# Side-chain swaps in a nanobody against an Imm10 family immunity protein

The target is an Imm10 family immunity protein from the Telluria group.

Target sequence: MNEELVANKVSFEEDDAMAVFAFCADEGQSAKYLMLQYPLQTDEQDRRLGLDGLYIERDDQTFGCYRGVESIRRIADRIEIDLNAEGKRRLKVGRMVIVPVHWGSVIDQGLTRLAELSDGEYNVQFQ

Starting nanobody, numbered sequentially along the chain: QVQLVESGGGVVQPGRSLRLSCAASGFESRILILGWYRQAPGKQRELVARILMLFSGTNYADSVKGRFTISRDNSKNTMYLQMNSLKPEDTAVYYCAARAYSGGQPPKQYWGQGTQVTVSS

Here is the predicted structure of the unmutated complex.
């Protein structure tokens, strides 16, 4: 089951602790967003608990998952995020489809950085 | 630890205004989302308004759009909800909320204790 987000706004920001790549719908009918976060400073306890990979959250704090993303694909005018079994269970969807209203360099910056950070956990494909 | 304290609730007549404040303390954390939620008797807690800090943008529930305005004073670590043209349907306990992280630790959701808003003639 796919969930679509028509994203009026996109942001990619990084500090020494976290890389955050986010999309939101600006229009008022629904307060929809997708947020991807990658922790850059993890300790041994974080790694044991599985909190050292890509975090994905949609629309509310209750739909969030670490290490729930299988792949991120840029396909023409959209981004498709395929979830693994845990991601599907936690986010209650099988795939997130992001349709940016405006395709700017911030999107490519965010995708490129997530590809660099992956270390094999998920893959990022530019098609 | 982030702590959130609401103020400004009260009893007002329909058509009047109130301004809620949320004072935040303990901010060693990066704030990702600030927001106001409300819960009317017998109903589930619902989003009213939020600031997505990464976008400097706001979201509003359809029921309050055009009447309520969320804002923030960066110098005071204070968030506000200006509520205009109040209706009896706006009667609820209003909660301020923040989603924030520090270091590489996972983001957490923080809640205030709530402030009552009652709109009645």
């Amino acid at each position: 089951m796919n969930e679509e987000l028509v994203a009026n706004k996109v942001s990619f920001e990084e500090d020494d602790a976290m890389a955050v790549f986010a999309f939101c719908a600006d229009e008022g009918q629904s307060a929809k967003y997708l947020m991807l976060q990658y922790p850059l400073q993890t300790d041994e306890q974080d790694r044991r608990l599985g909190l050292d990979g890509l975090y994905i959250e949609r629309d509310d704090q209750t739909f969030g998952c670490y290490r729930g993303v299988e792949s991120i694909r840029r396909i023409a005018d959209r981004i498709e995020i395929d979830l693994n079994a845990e991601g599907k269970r936690r986010l209650k969807v099988g795939r997130m489809v992001i349709v940016p209203v405006h395709w700017g360099s911030v999107i490519d910056q965010g995708l490129t950085r997530l590809a660099e950070l992956s270390d094999g956990e998920y893959n990022v494909q530019f098609q | 630890q982030v702590q959130l304290v609401e103020s400004g609730g009260g009893v007002v007549q329909p058509g009047r205004s109130l301004r809620l404040s949320c004072a935040a303390s303990g901010f060693e954390s990066r704030i990702l989302i600030l927001g106001w939620y409300r819960q009317a008797p017998g109903k589930q807690r619902e989003l009213v308004a939020r600031i997505l800090m990464l976008f400097s943008g706001t979201n509003y529930a359809d029921s309050v759009k055009g009447r309520f305005t969320i804002s923030r004073d960066n110098s005071k670590n204070t968030m506000y909800l200006q509520m205009n043209s109040l209706k009896p349907e706006d009667t609820a306990v209003y909660y301020c909320a923040a989603r924030a992280y520090s270091g590489g630790q996972p983001p957490k959701q923080y809640w205030g204790q709530g402030t009552q808003v009652t709109v009645s003639s």

All structures and outcomes here come from computation, and none has been measured in an experiment.

## What does P107L do in CDR3?

P107L is predicted to strengthen binding. The proline only grazes target Q37 and Y66, whereas leucine rests against target Y55 and makes a backbone hydrogen bond to Y66. Replacing proline may both free the backbone and extend the side chain's reach. This variant becomes the reference, the design that subsequent swaps build on and are compared with.

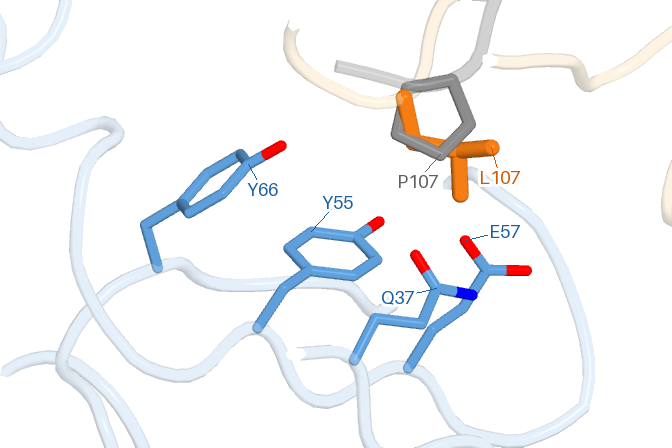
P107L near target Q37, Y55, E57 and Y66, with the old side chain gray, the new one orange and target residues blue. Dashes in these pictures mark polar contacts in a single prediction; the text goes by what most predictions agree on, which may be fewer bonds.

## How does Q109W fare in CDR3?

Q109W ranks far lower and is dropped. Glutamine lies against target Q61, but the tryptophan variant cannot be placed reliably on the target, so there are no new contacts to explain the loss.

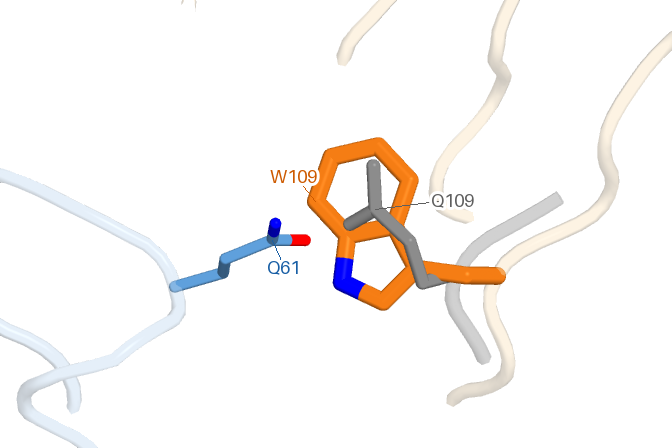
Q109W beside target Q61.

## What follows from I33V in CDR1?

The I33V variant is predicted to bind worse, so isoleucine stays. It leans on target Y33, and removing a methyl group may loosen that fit, though the variant's binding position is too uncertain to tell.

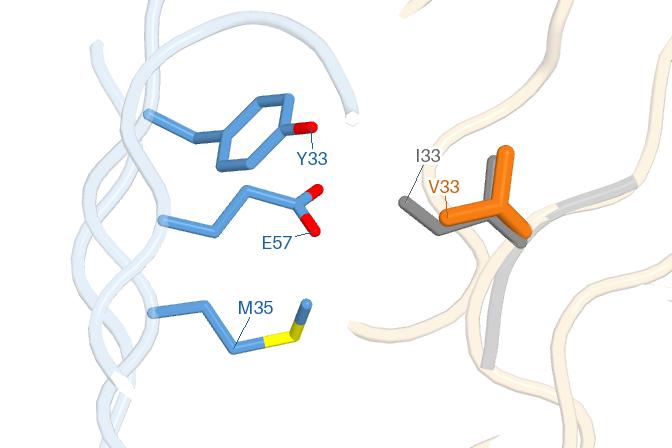
I33V with target Y33, M35 and E57.

## What about L32F, next door?

L32F is predicted to be tolerated, ranking about level with the reference. Leucine skims target V20, M35 and Q37, while phenylalanine settles against M18, V20 and M35. The closer hydrophobic contact brings no evident gain, and leucine is retained.

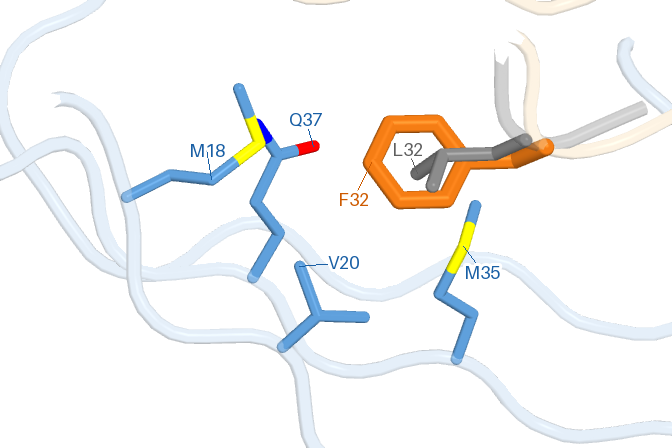
L32F among target M18, V20, M35 and Q37.

## How does CDR2 respond to G57V?

G57V ranks higher and joins the reference. Glycine has no consistent contact here, but valine reaches target K9, C24 and D26. A compact nonpolar side chain probably covers surface that was left bare, including the cysteine and the hydrocarbon stem of the lysine.

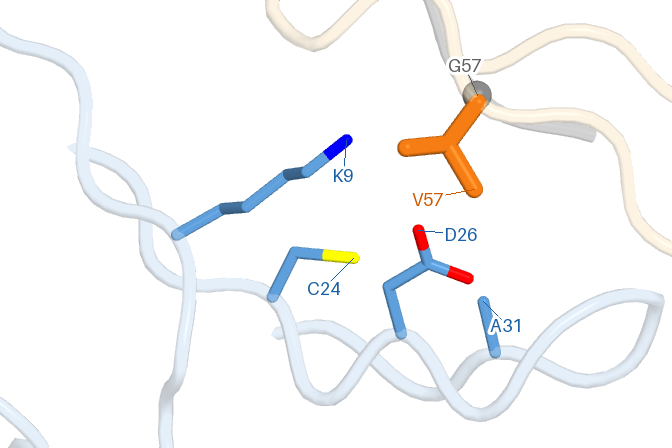
G57V facing target K9, C24, D26 and A31.

## What does Q109W do alongside binder V57?

Q109W is predicted to weaken binding and is set aside. Tryptophan touches target Q61, as glutamine does, but contacts disappear elsewhere: binder I33 leaves target Y33, binder Y37 loses its hydrogen bond to target D60, and binder R99 leaves target Q61. The bulky ring may shift how the nanobody sits.

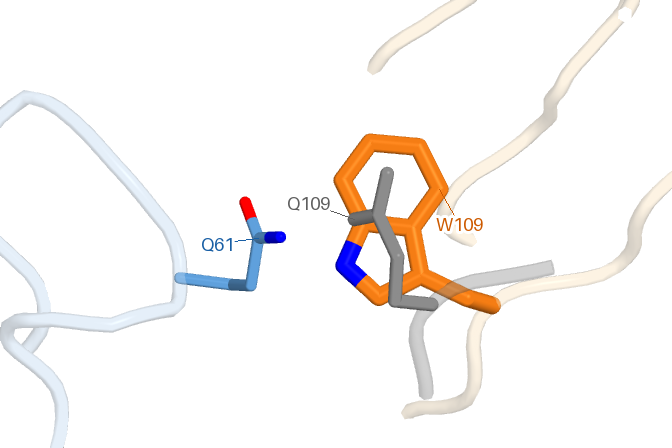
The Q109W swap and target Q61.

## What happens with L107F?

With L107F, the nanobody is predicted to bind better, and the swap is carried forward. In the current reference, leucine rests on target Q37. Phenylalanine spans target M35, Q37 and Y55, and binder L32 gains contact with target V20. A broad aromatic face plausibly suits the methionine and tyrosine of this patch.

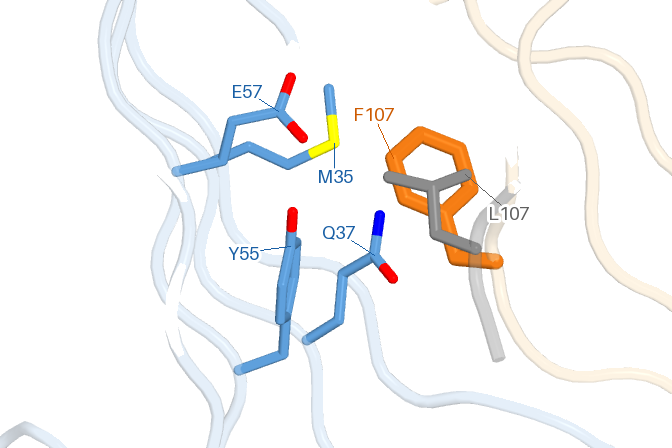
L107F against target M35, Q37, Y55 and E57.

## How do F107H and Q109N fare together?

The pair ranks lower, and neither swap is kept. Histidine touches target Y55 and Y66, giving up M35 and Q37, while asparagine hydrogen-bonds to target Q61 in place of glutamine's packing.

Binder Q105 and P106 gain contacts, but binder L32 loses target V20 and binder R99 loses its hydrogen bond to target Y55. A more polar ring may fit less well, although the blame cannot be assigned to either swap alone.

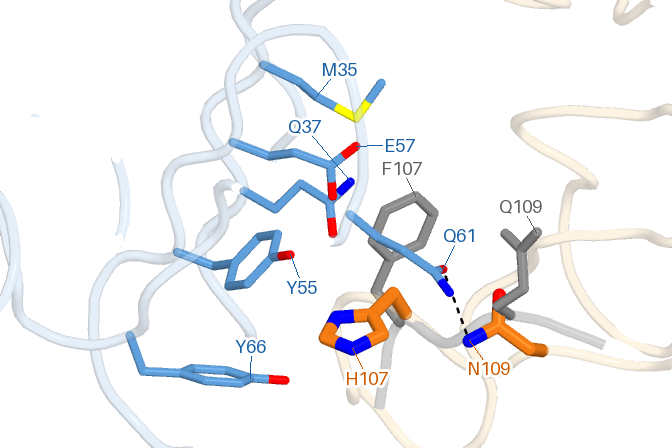
F107H and Q109N with target M35, Q37, Y55, E57, Q61 and Y66.

## What does Q109W do alongside binder F107?

Here Q109W is predicted to be very damaging, so glutamine remains. Tryptophan keeps the contact with target Q61 and adds a hydrogen bond to it, and binder P106 gains target Y66. However, binder L32 and R99 come away from target V20 and Q61, respectively. Losses in three backgrounds suggest that tryptophan is too large for this site.

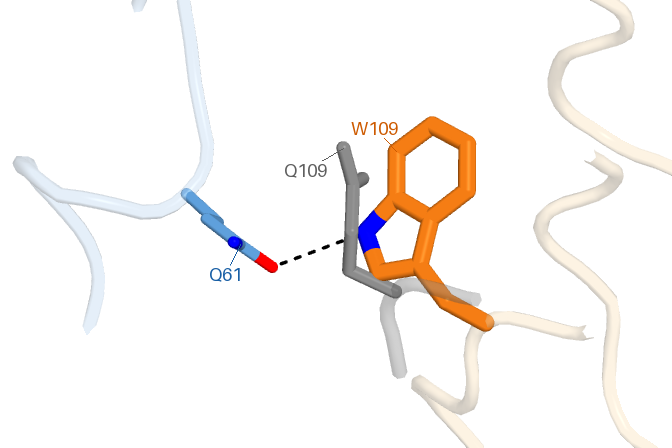
Q109W shown next to target Q61.

## What is the effect of R99L in CDR3?

R99L is predicted to weaken binding sharply and is discarded. Arginine forms a salt bridge with target E57, hydrogen-bonds to Y55 and lies along Q61. Leucine only brushes E57 and Q61, so it probably leaves a polar patch facing a greasy side chain, with little in return beyond a contact between binder P106 and target Y66.

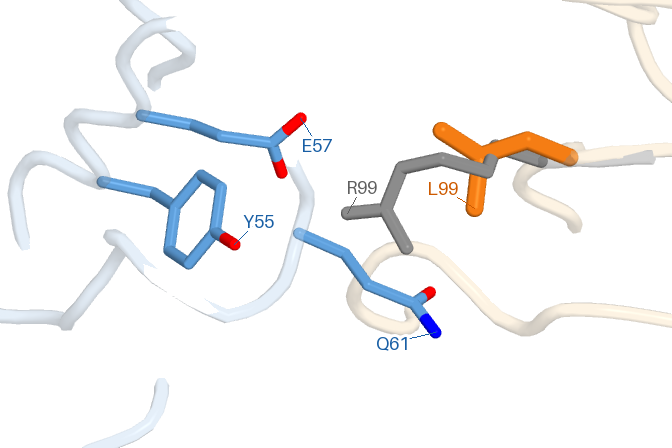
R99L near target Y55, E57 and Q61.

## How does L54I fare in CDR2?

L54I ranks lower, leaving the reference unchanged. Leucine sits against target E13, whereas isoleucine meets M35 instead. Binder L32 loses target V20, though binder F55 and P106 gain contacts. Since the two side chains are isomers, shape is a likelier cause than size.

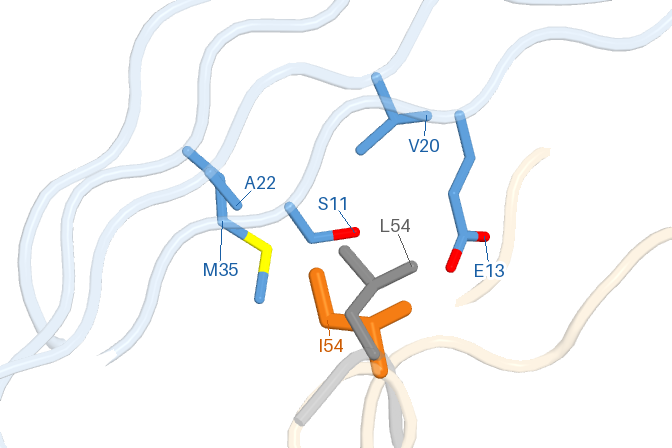
L54I among target S11, E13, V20, A22 and M35.

## What does F55Y change in CDR2?

The F55Y variant is predicted to bind far worse and is not kept. Phenylalanine nestles against target strand residues K9, V10, S11, A22, F23 and C24. No dependable arrangement emerges for the variant, but a reasonable guess is that this snug site cannot accommodate a polar hydroxyl.

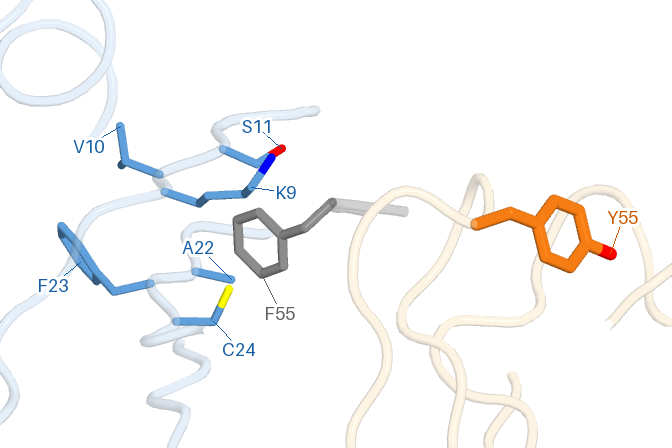
F55Y overlaid on the reference's pose, with target K9, V10, S11, A22, F23 and C24.

## What comes of L54H?

L54H is predicted to be damaging, so leucine stays. Histidine preserves the contact with target E13 and adds a hydrogen bond to it, but binder R30 loses its salt bridge to that same glutamate. Binder V57 also trades target D26 for E27. As with isoleucine, departing from leucine's shape seems to disturb neighboring contacts.

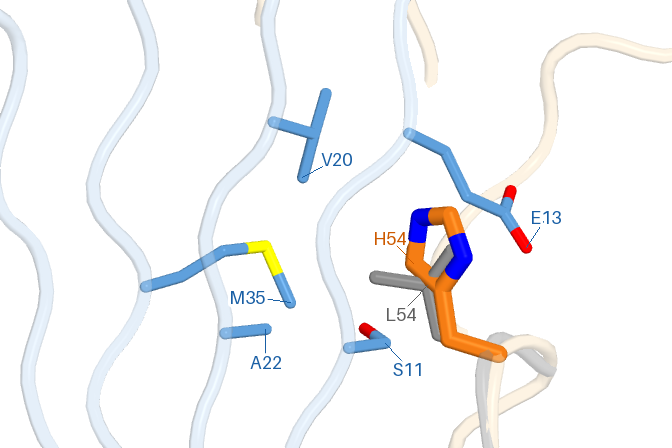
L54H with target S11, E13, V20, A22 and M35.

## How do R99N and G103L fare together?

Together, these CDR3 swaps are predicted to be advantageous, and both enter the reference. Asparagine gives up arginine's salt bridge to target E57 and hydrogen bond to Y55, and scarcely reaches Q61. Leucine at 103 presses against target A17 and Q41, which glycine only skims.

The new packing may outweigh the lost bonds, and asparagine may suit the polar surroundings of position 99 better than leucine does. Neither swap is tested alone, so the credit belongs to the pair.

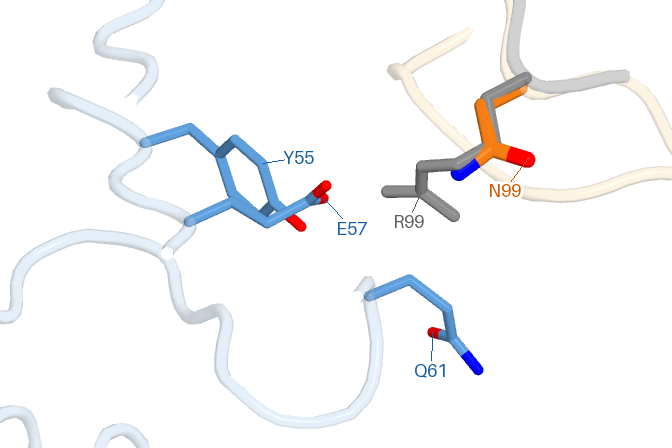
R99N beside target Y55, E57 and Q61.

## What happens with F55E?

F55E ranks much lower, and phenylalanine is retained. The swap replaces the ring covering target K9 to S11 and A22 to C24 with a charged carboxylate. The resulting complex is too uncertain to read contacts from, but the outcome, like that of tyrosine, suggests a site that prefers a nonpolar ring.

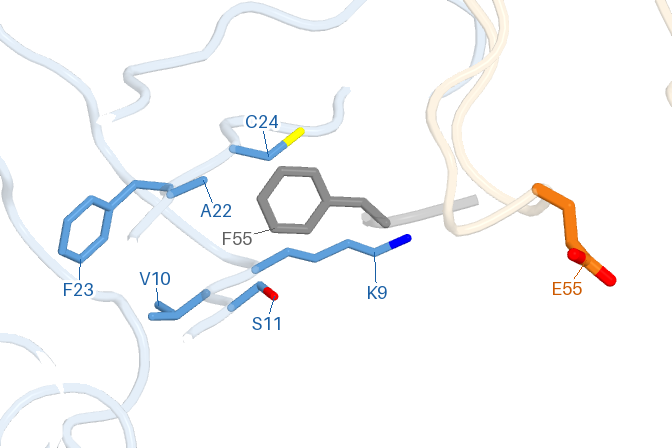
F55E superimposed on the reference's pose, with target K9, V10, S11, A22, F23 and C24.

## How does V57Y compare?

V57Y is predicted to weaken binding, so valine stays. Tyrosine keeps valine's contacts with target K9, C24 and D26 and adds E27. Nearby, however, binder N59 loses target S30 and its hydrogen bond to the A31 backbone, and binder Y60 loses its packing against target Q29. The larger ring may push this target loop away.

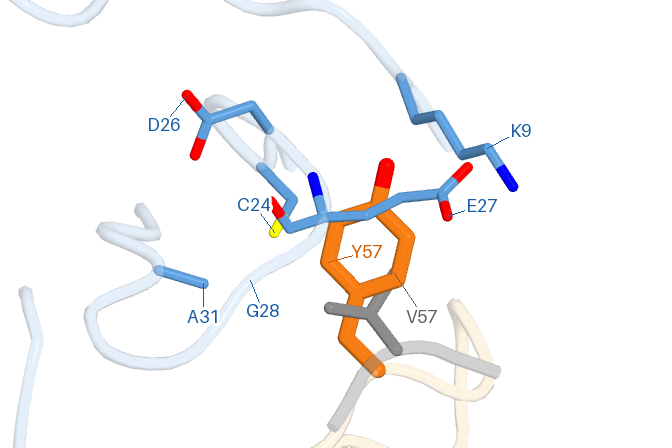
V57Y near target K9, C24, D26, E27, G28 and A31.

## What does F107L do in this background?

F107L ranks lower and is not adopted. Leucine holds on to target Q37 and Y55 and makes a backbone hydrogen bond to Y66, but lacks phenylalanine's contact with M35. Binder L103 and P106 gain contacts, while binder N59 loses target S30. Among the residues tried at 107, only phenylalanine packs against M35, which may explain its edge.

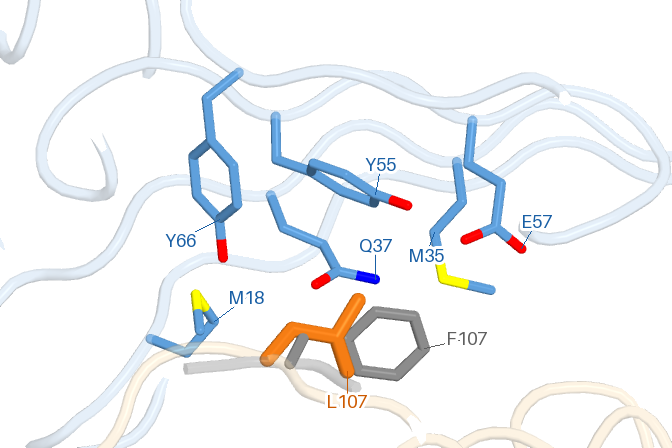
F107L with target M18, M35, Q37, Y55, E57 and Y66.

## The design with G57V, R99N, G103L and P107F

The best design overall carries these four swaps. It is predicted to bind far better than the starting nanobody, and its interface is modelled with confidence.

Final sequence: QVQLVESGGGVVQPGRSLRLSCAASGFESRILILGWYRQAPGKQRELVARILMLFSVTNYADSVKGRFTISRDNSKNTMYLQMNSLKPEDTAVYYCAANAYSLGQPFKQYWGQGTQVTVSS

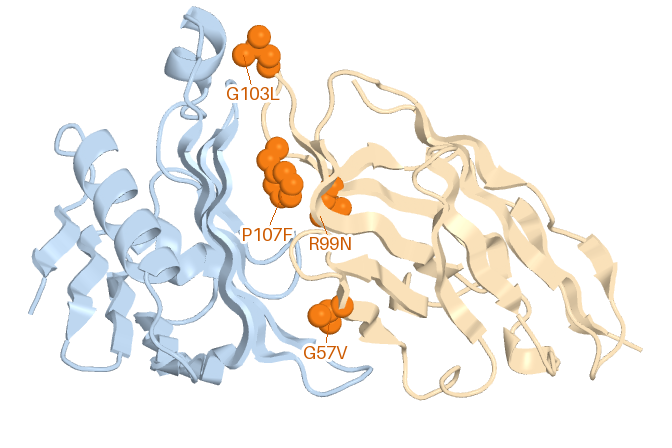
The whole final complex, with the target pale blue, the binder pale orange and side chains that differ from the start as orange spheres.

## What this target wants from a binder

The predictions favor two phenylalanines on the binder: F55 on the target strands around V10 and F23, and F107 across target M35, Q37 and Y55. Around them, they prefer closely fitted aliphatic side chains, with isoleucine at 33 against target Y33, leucine at 54, and a compact valine at 57 beside target C24.

In CDR3, they favor glutamine at 109 facing target Q61, and leucine at 103 on target A17 and Q41 when paired with asparagine at 99. Position 99 appears to suit a polar residue, though its salt bridge is dispensable in that pairing.

The swaps to avoid most, by these predictions, are tyrosine or glutamate at 55, tryptophan at 109 and a lone leucine swap at 99. Valine at 33, isoleucine or histidine at 54 and tyrosine at 57 also rank lower, the last being a reminder that a side chain can gain a contact while its neighbors lose theirs.